# Fitting a helical minibinder to Shufflon protein B

An isoleucine on a strand of Shufflon protein B sits at the heart of this site, a branched hydrophobic side chain in a neighbourhood rich in serine, lysine and arginine. The design facing it is an 81-residue minibinder. Every structure and binding verdict here is computed rather than measured.

Target sequence: MKDVTDVHGAAEPIDFHEPDWHWPPCQSGSWKNAGKGDIEIVKVTASKLRWPGATATCPMGKKVIGGGAECSSGIGFIWLVRSIPVNNNAWYGYCDTTERIIGKITVHAICQ

Starting binder: HNHGFSAEELAALIDRAYDVLERFDRQNPDADPGSEAGRAASRASQLLFDLETGDARDPARKFRELRRLLRQLERVLAAQQ

This is the structural model for those sequences.
């Protein structure tokens, strides 16, 4: 916990968030240079009895640089078992459950 | 009744949807999701989710659309007998 400020005047903020960190030295790039272009996020949803799966595919010419997936249902009891990149240009998600429920998966691919 | 269906009608449609979708999956384990029947099953699944979770804008339209898709899927199932 950071005491904020002490000599000063306290309570705040901070952004601890700047977490604190004694970050390693910035080596030379900026976020923009590291990103090298426009980030595009592709979102796909699918619903299916028990085991929804989906693939979010980046537009032609872009590569996947990250992603995620979320499983949901009306009662919970559904969970993510795969969230992985595929083919360097897509993100795949897959949900499992022990219940007879309709599940929904939402997959995001972060593309560049 | 504000939605154009009663709670009993919704419960019956939900039960029917689970039965039809389970039968469709059992009889069509390799269904092409881009086929007409595969798209119908996927859309019906999404509508069932929306209606069942209560996060449904325009629930009267979604109820009618789900009912229509279930009739379509039932015809597919009957033709596979």
């Amino acid at each position: 916990m950071k005491d904020v400020t002490d000599v000063h005047g306290a309570a705040e903020p901070i952004d601890f968030h700047e977490p604190d960190w004694h970050w390693p030295p910035c080596q030379s790039g900026s976020w923009k240079n590291a990103g090298k272009g426009d980030i595009e996020i592709v979102k796909v949803t699918a619903s299916k009895l028990r085991w929804p799966g989906a693939t979010a595919t980046c537009p032609m010419g872009k590569k996947v640089i990250g992603g995620g997936a979320e499983c949901s249902s009306g009662i919970g009891f559904i969970w993510l078992v795969r969230s992985i990149p595929v083919n360097n240009n897509a993100w795949y998600g897959y949900c499992d459950t022990t219940e007879r429920i309709i599940g929904k998966i939402t997959v995001h691919a972060i593309c560049q | 009744h504000n939605h154009g269906f009663s709670a009993e009608e919704l419960a019956a449609l939900i039960d029917r949807a689970y039965d039809v979708l389970e039968r469709f999956d059992r009889q069509n384990p390799d269904a092409d999701p881009g086929s007409e029947a595969g798209r119908a099953a996927s859309r019906a699944s999404q509508l069932l989710f929306d209606l069942e979770t209560g996060d449904a804008r325009d629930p009267a339209r979604k109820f009618r659309e789900l009912r229509r898709l279930l009739r379509q899927l039932e015809r597919v199932l009957a033709a596979q007998q």

That isoleucine is target I102. From binder helix 1, Y18 lies against it and hydrogen-bonds to its backbone, while E22 forms salt bridges with target R50 and R100, and D25 with target K48. From helix 2, S45, L48 and F49 also touch I102, and Q46 hydrogen-bonds to target S47.

Watch the numbers, because the target has its own K48 and L49. Replacements always refer to the binder. Each variant is made from the incumbent, the best design so far, and only an improvement is carried forward.

## 1. F49Q

The F49Q variant is predicted to bind far less strongly than the incumbent. Binder F49 rests against target S72, S73, I102 and K104, spanning strand and loop residues. With glutamine there, the binder has no reliable placement. A flexible amide probably cannot supply the broad, nonpolar face that the ring offers to I102 and the lysine's hydrocarbon stem.

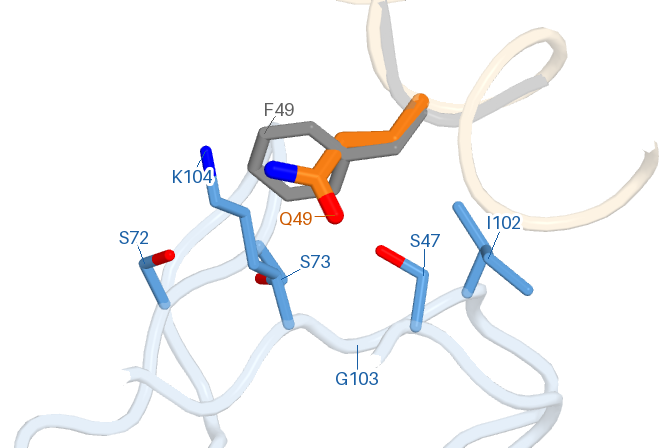
F49Q overlaid on the earlier pose, with the old side chain gray, the new one orange, and target residues including S72, S73, I102 and K104 blue. In every panel, a dashed line is a polar contact in that particular model; the discussion ignores those that don't recur across predictions.

## 2. F49V

F49V underperforms the incumbent by a wide computed margin. The ring's contacts with target S72, S73, I102 and K104 give way to an uncertain binding mode. Valine is hydrophobic but short, and its beta branching is less comfortable in a helix, so greasiness alone seems insufficient here.

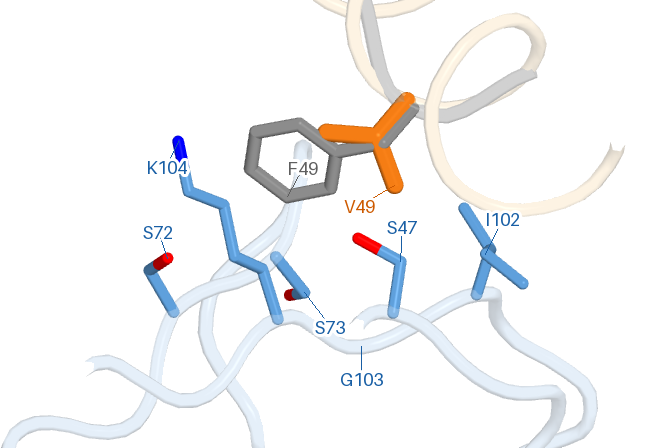
F49V superimposed on the earlier pose, beside target S72, S73, I102 and K104.

## 3. E22N/S45K

Consider E22N/S45K: predicted affinity is sharply lowered relative to the incumbent. Binder E22 touches target L49 and pairs with R50 and R100, while binder S45 sits against target S47 and I102. The variant finds no dependable pose. Losing an acid and adding a long cation could both hurt against this basic surface, but their effects cannot be separated.

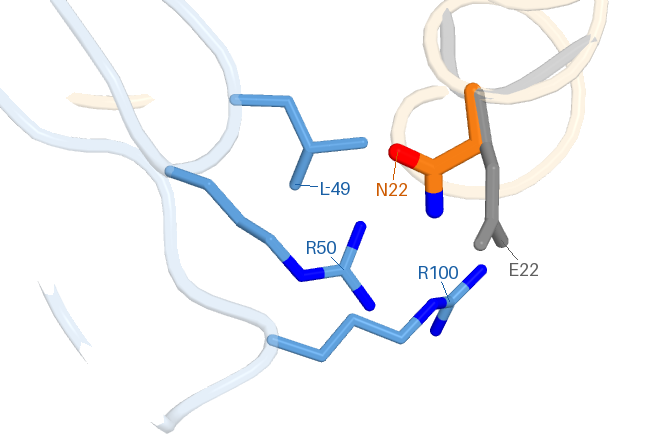
E22N overlaid on the earlier pose, with target L49, R50 and R100.

## 4. Q46H

Q46H makes the design a roughly equivalent binder in the prediction, so the incumbent stays. On helix 2, glutamine both touches target S47 and hydrogen-bonds to it; histidine keeps only the packing. That suggests the hydrogen bond contributes little, as often happens where water can satisfy both partners.

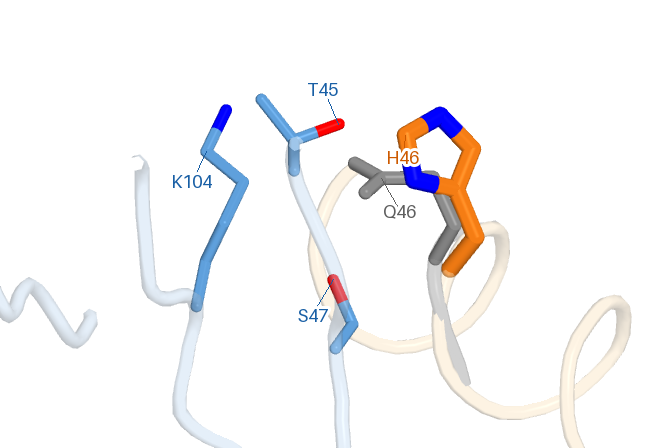
Q46H with target T45, S47 and K104.

## 5. F49E

The F49E variant is expected to bind much more weakly than the incumbent. No trustworthy arrangement replaces the phenylalanine's packing. Although target K104 is nearby, a carboxylate here would also face I102, and the cost of stripping its water may outweigh any attraction to the lysine.

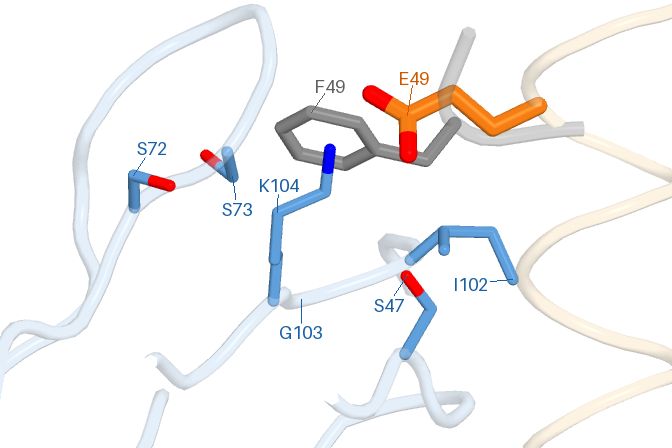
F49E among target S72, S73, I102 and K104.

## 6. T53S

Set against the incumbent, T53S falls far behind in predicted binding. Binder T53, on helix 2, only grazes target G74, yet the serine variant cannot be placed with confidence. The contacts do not explain why removing a methyl group costs so much.

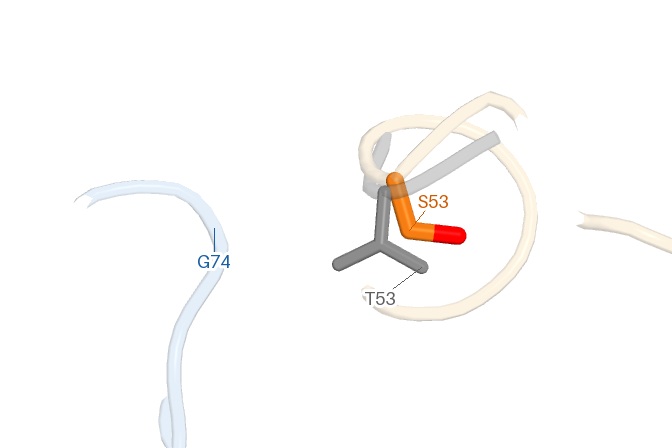
T53S superimposed on the earlier pose, near target G74.

## 7. F49Y

Take F49Y: modelled affinity is raised, and this variant becomes the incumbent. Tyrosine preserves the packing against target S72, S73, I102 and K104 and adds G103. The likely benefit is that the hydroxyl extends the same flat ring along the strand, toward a glycine that has no side chain to get in the way. The added contact is packing, with no hydrogen bond seen for Y49.

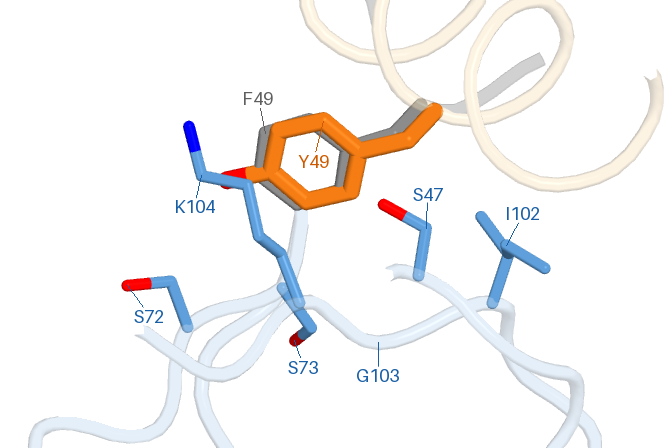
F49Y with target S72, S73, I102, G103 and K104.

## 8. Y49H

Relative to the new incumbent, Y49H makes a far poorer predicted binder. Tyrosine covers target S72, S73 and the stretch from I102 to K104, whereas histidine leaves the complex poorly defined. A flat ring is apparently not enough when it is smaller and more polar.

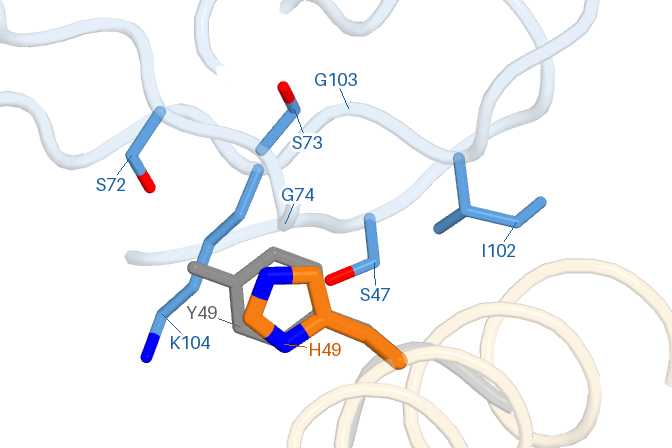
Y49H beside target S72, S73, G74, I102, G103 and K104.

## 9. Y18F

The Y18F variant is predicted to bind about as strongly as the incumbent, which keeps its tyrosine. In the incumbent, binder Y18 nestles against target L49, R100, I101 and I102, with backbone-mediated hydrogen bonds to R100 and I102. Phenylalanine loses those bonds but retains all the packing. The ring therefore seems to do most of the work at this position.

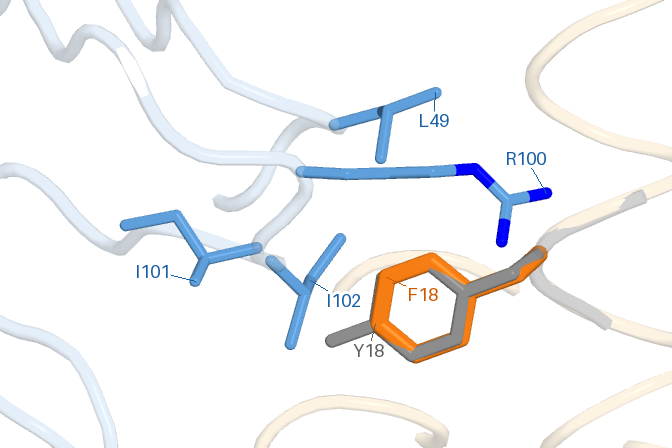
Y18F against target L49, R100, I101 and I102.

## 10. L48W/Y49Q

The pair L48W/Y49Q heavily underperforms the incumbent in the calculations. Both original helix 2 residues touch target I102, and the variant has no convincing docked position. Tryptophan may crowd the leucine's space, but glutamine at binder position 49 already fares badly alone, so this says little about L48W itself.

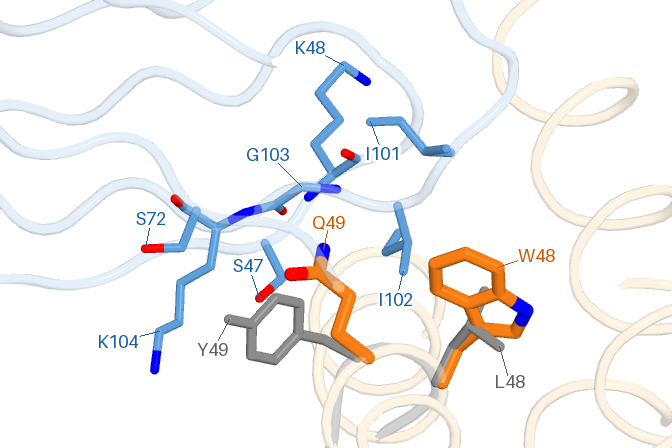
L48W/Y49Q overlaid on the earlier pose, with target S47, K48, I101, I102 and K104.

## 11. Y49R

Consider Y49R: expected affinity drops far below the incumbent's. The tyrosine's packing across target I102, G103 and K104 has no well-defined successor. Arginine has ample reach, but it lacks the benzene ring and would bring positive charge close to K104, either of which could account for the loss.

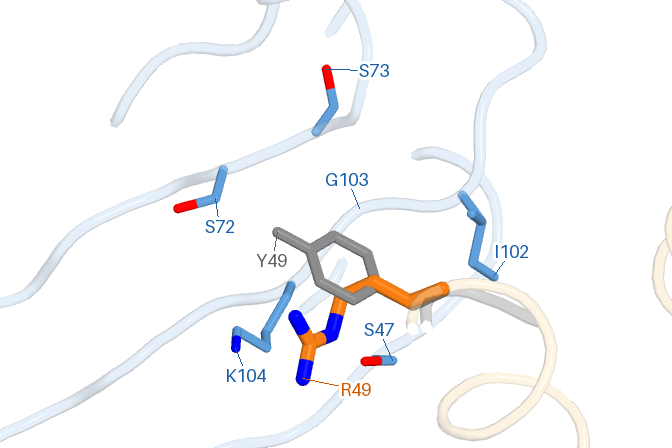
Y49R superimposed on the earlier pose, near target S72, S73, I102 and K104.

## 12. E22R

E22R makes the design a much poorer binder than the incumbent, as modelled. In the incumbent, binder E22 leans on target L49 and forms a salt bridge with R100. After the charge reversal, no reliable pose emerges. Repulsion is the natural inference, since the new arginine would face the target loops carrying R50 and R100.

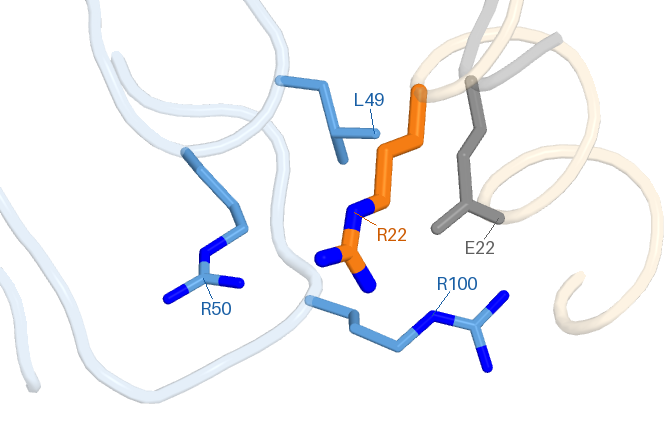
E22R with target L49, R50 and R100.

## 13. D19Q/D25I

The D19Q/D25I variant is computed to bind far less strongly than the incumbent. On helix 1, D19 merely brushes target R100, while D25 pairs with target K48. With both acids gone, the binder's placement is uncertain. The lost salt bridge is the obvious suspect, though weaker overall attraction to a basic site could also matter, and neither replacement is tested alone.

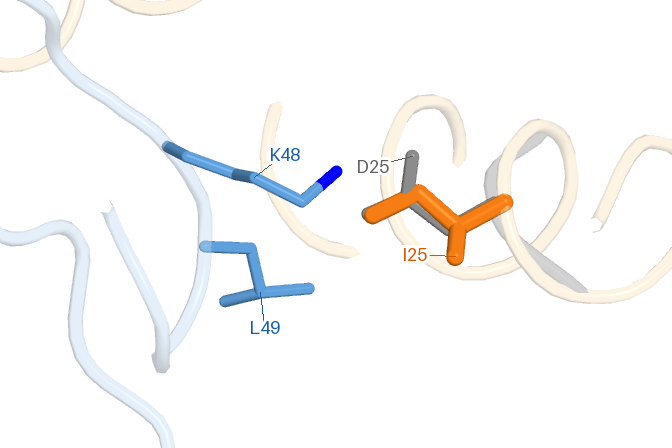
D25I overlaid on the earlier pose, beside target K48 and L49.

## 14. Y49T

In predicted standing, Y49T trails the incumbent badly. Where tyrosine stretches between target S72, S73 and the I102 strand, threonine yields no settled interface. Like valine, it is short and beta-branched, and its hydroxyl presumably cannot stand in for a missing ring.

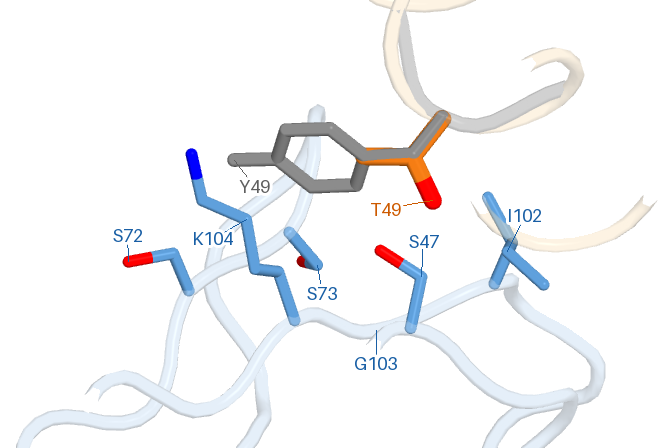
Y49T superimposed on the earlier pose, with target S72, S73, I102, G103 and K104.

## 15. Y18W/E22G

With Y18W/E22G, modelled affinity is greatly lowered relative to the incumbent. Binder Y18 and E22 lie a helical turn apart, both engaging target L49 and R100, and the variant cannot be docked convincingly. Glycine removes the acid and tends to loosen helices, while tryptophan may be too bulky. Either or both could be responsible.

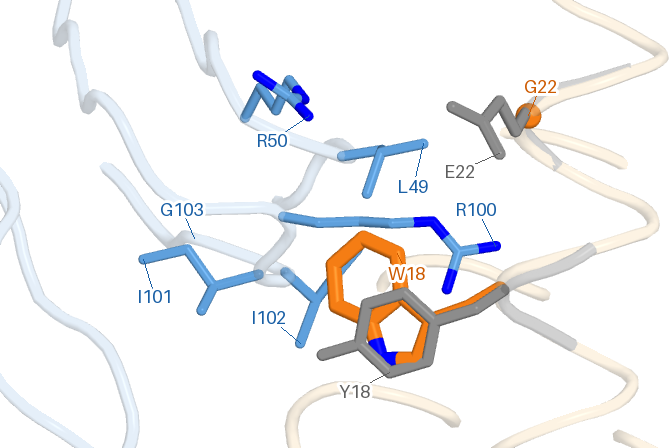
Y18W/E22G overlaid on the earlier pose, among target L49, R50, R100, I101 and I102.

## 16. D25Y/Y49L

Relative to the incumbent, D25Y/Y49L gives a far weaker predicted binder. Binder Y25 still touches target K48, but the salt bridge is gone. The new binder leucine keeps target I102 and K104 while losing S72, S73 and G103. Elsewhere, binder Q46 gains a hydrogen bond to target S47 that the incumbent lacks. That evidently fails to compensate, although the loss cannot be apportioned between the missing charge and the smaller packing surface.

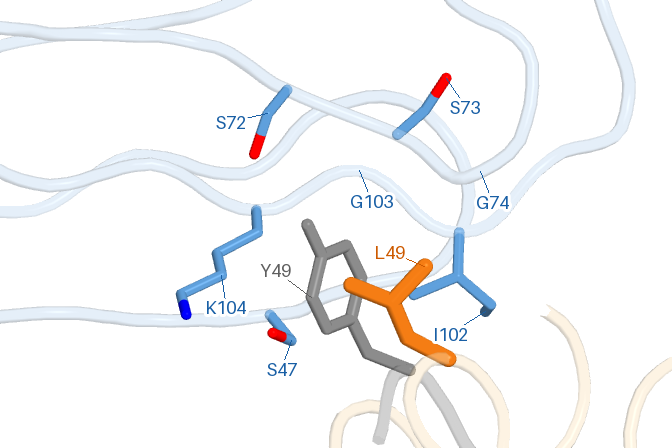
Y49L beside target S47, S72, S73, I102, G103 and K104.

## 17. A41D/Q46E

The A41D/Q46E variant is predicted to bind more strongly than the incumbent and takes its place. Binder A41, on helix 2, has no consistent target contact, whereas D41 forms a salt bridge with target K48, which binder D25 also engages from helix 1. Position 46 only skims target S47, before and after. The new bridge is a plausible explanation, but both replacements add negative charge opposite a basic surface, so the credit stays with the pair.

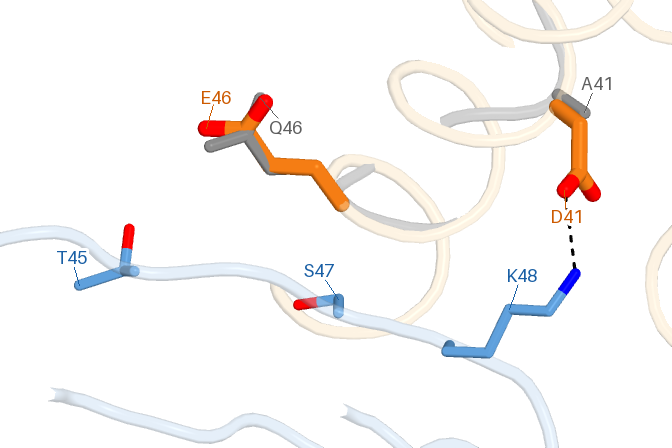
A41D/Q46E with target T45, S47 and K48.

## 18. Y18M/E22M

Y18M/E22M falls well short of the incumbent, with a large loss in computed binding. Binder M18 keeps target I101 and I102 but gives up L49, R100 and the hydrogen bonds. Binder M22 still lies against target L49 and R100, without the salt bridges to R50 and R100. Since Y18F loses those hydrogen bonds at little cost, reduced packing, lost charge pairing or both are likelier causes.

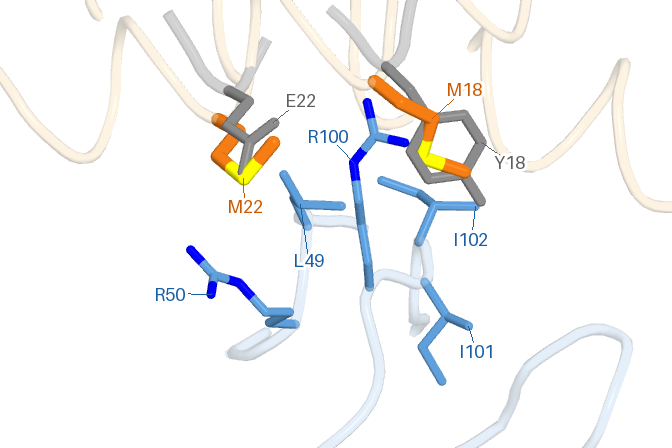
Y18M/E22M against target L49, R50, R100, I101 and I102.

## What this target wants from a binder

The best design overall is A41D/Q46E/F49Y, predicted to bind far better than the starting binder.

Final sequence: HNHGFSAEELAALIDRAYDVLERFDRQNPDADPGSEAGRADSRASELLYDLETGDARDPARKFRELRRLLRQLERVLAAQQ

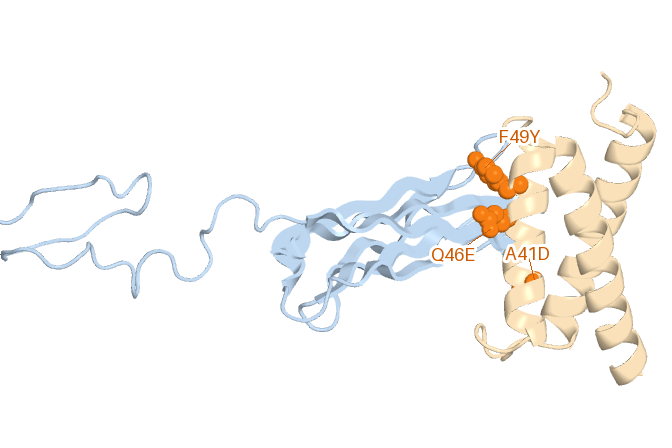
The final complex, with the target pale blue, the binder pale orange and the A41D/Q46E/F49Y side chains as orange spheres.

The predictions favor an aromatic ring from each of the two contacting helices around target I102. At binder position 49, tyrosine does best and phenylalanine comes next; every variant with a smaller, nonaromatic or charged residue there fares far worse. At position 18, tyrosine and phenylalanine serve about equally. Binder S45 and L48 fill out the interface against target S47 and I102 respectively, though neither is varied alone.

Around that core, the predictions favor acids facing the target's basic residues: binder E22 toward R50 and R100, and binder D25 and D41 toward K48. The evidence for the latter two comes from paired replacements. Binder position 46 looks tolerant, and the hydrogen bonds lost in Q46H and Y18F appear dispensable.

For good predicted binding, avoid shrinking the rings, removing the acids or adding positive charge at the interface. Keep binder T53 too, since even a conservative replacement at that lightly contacting position carries a large computed penalty.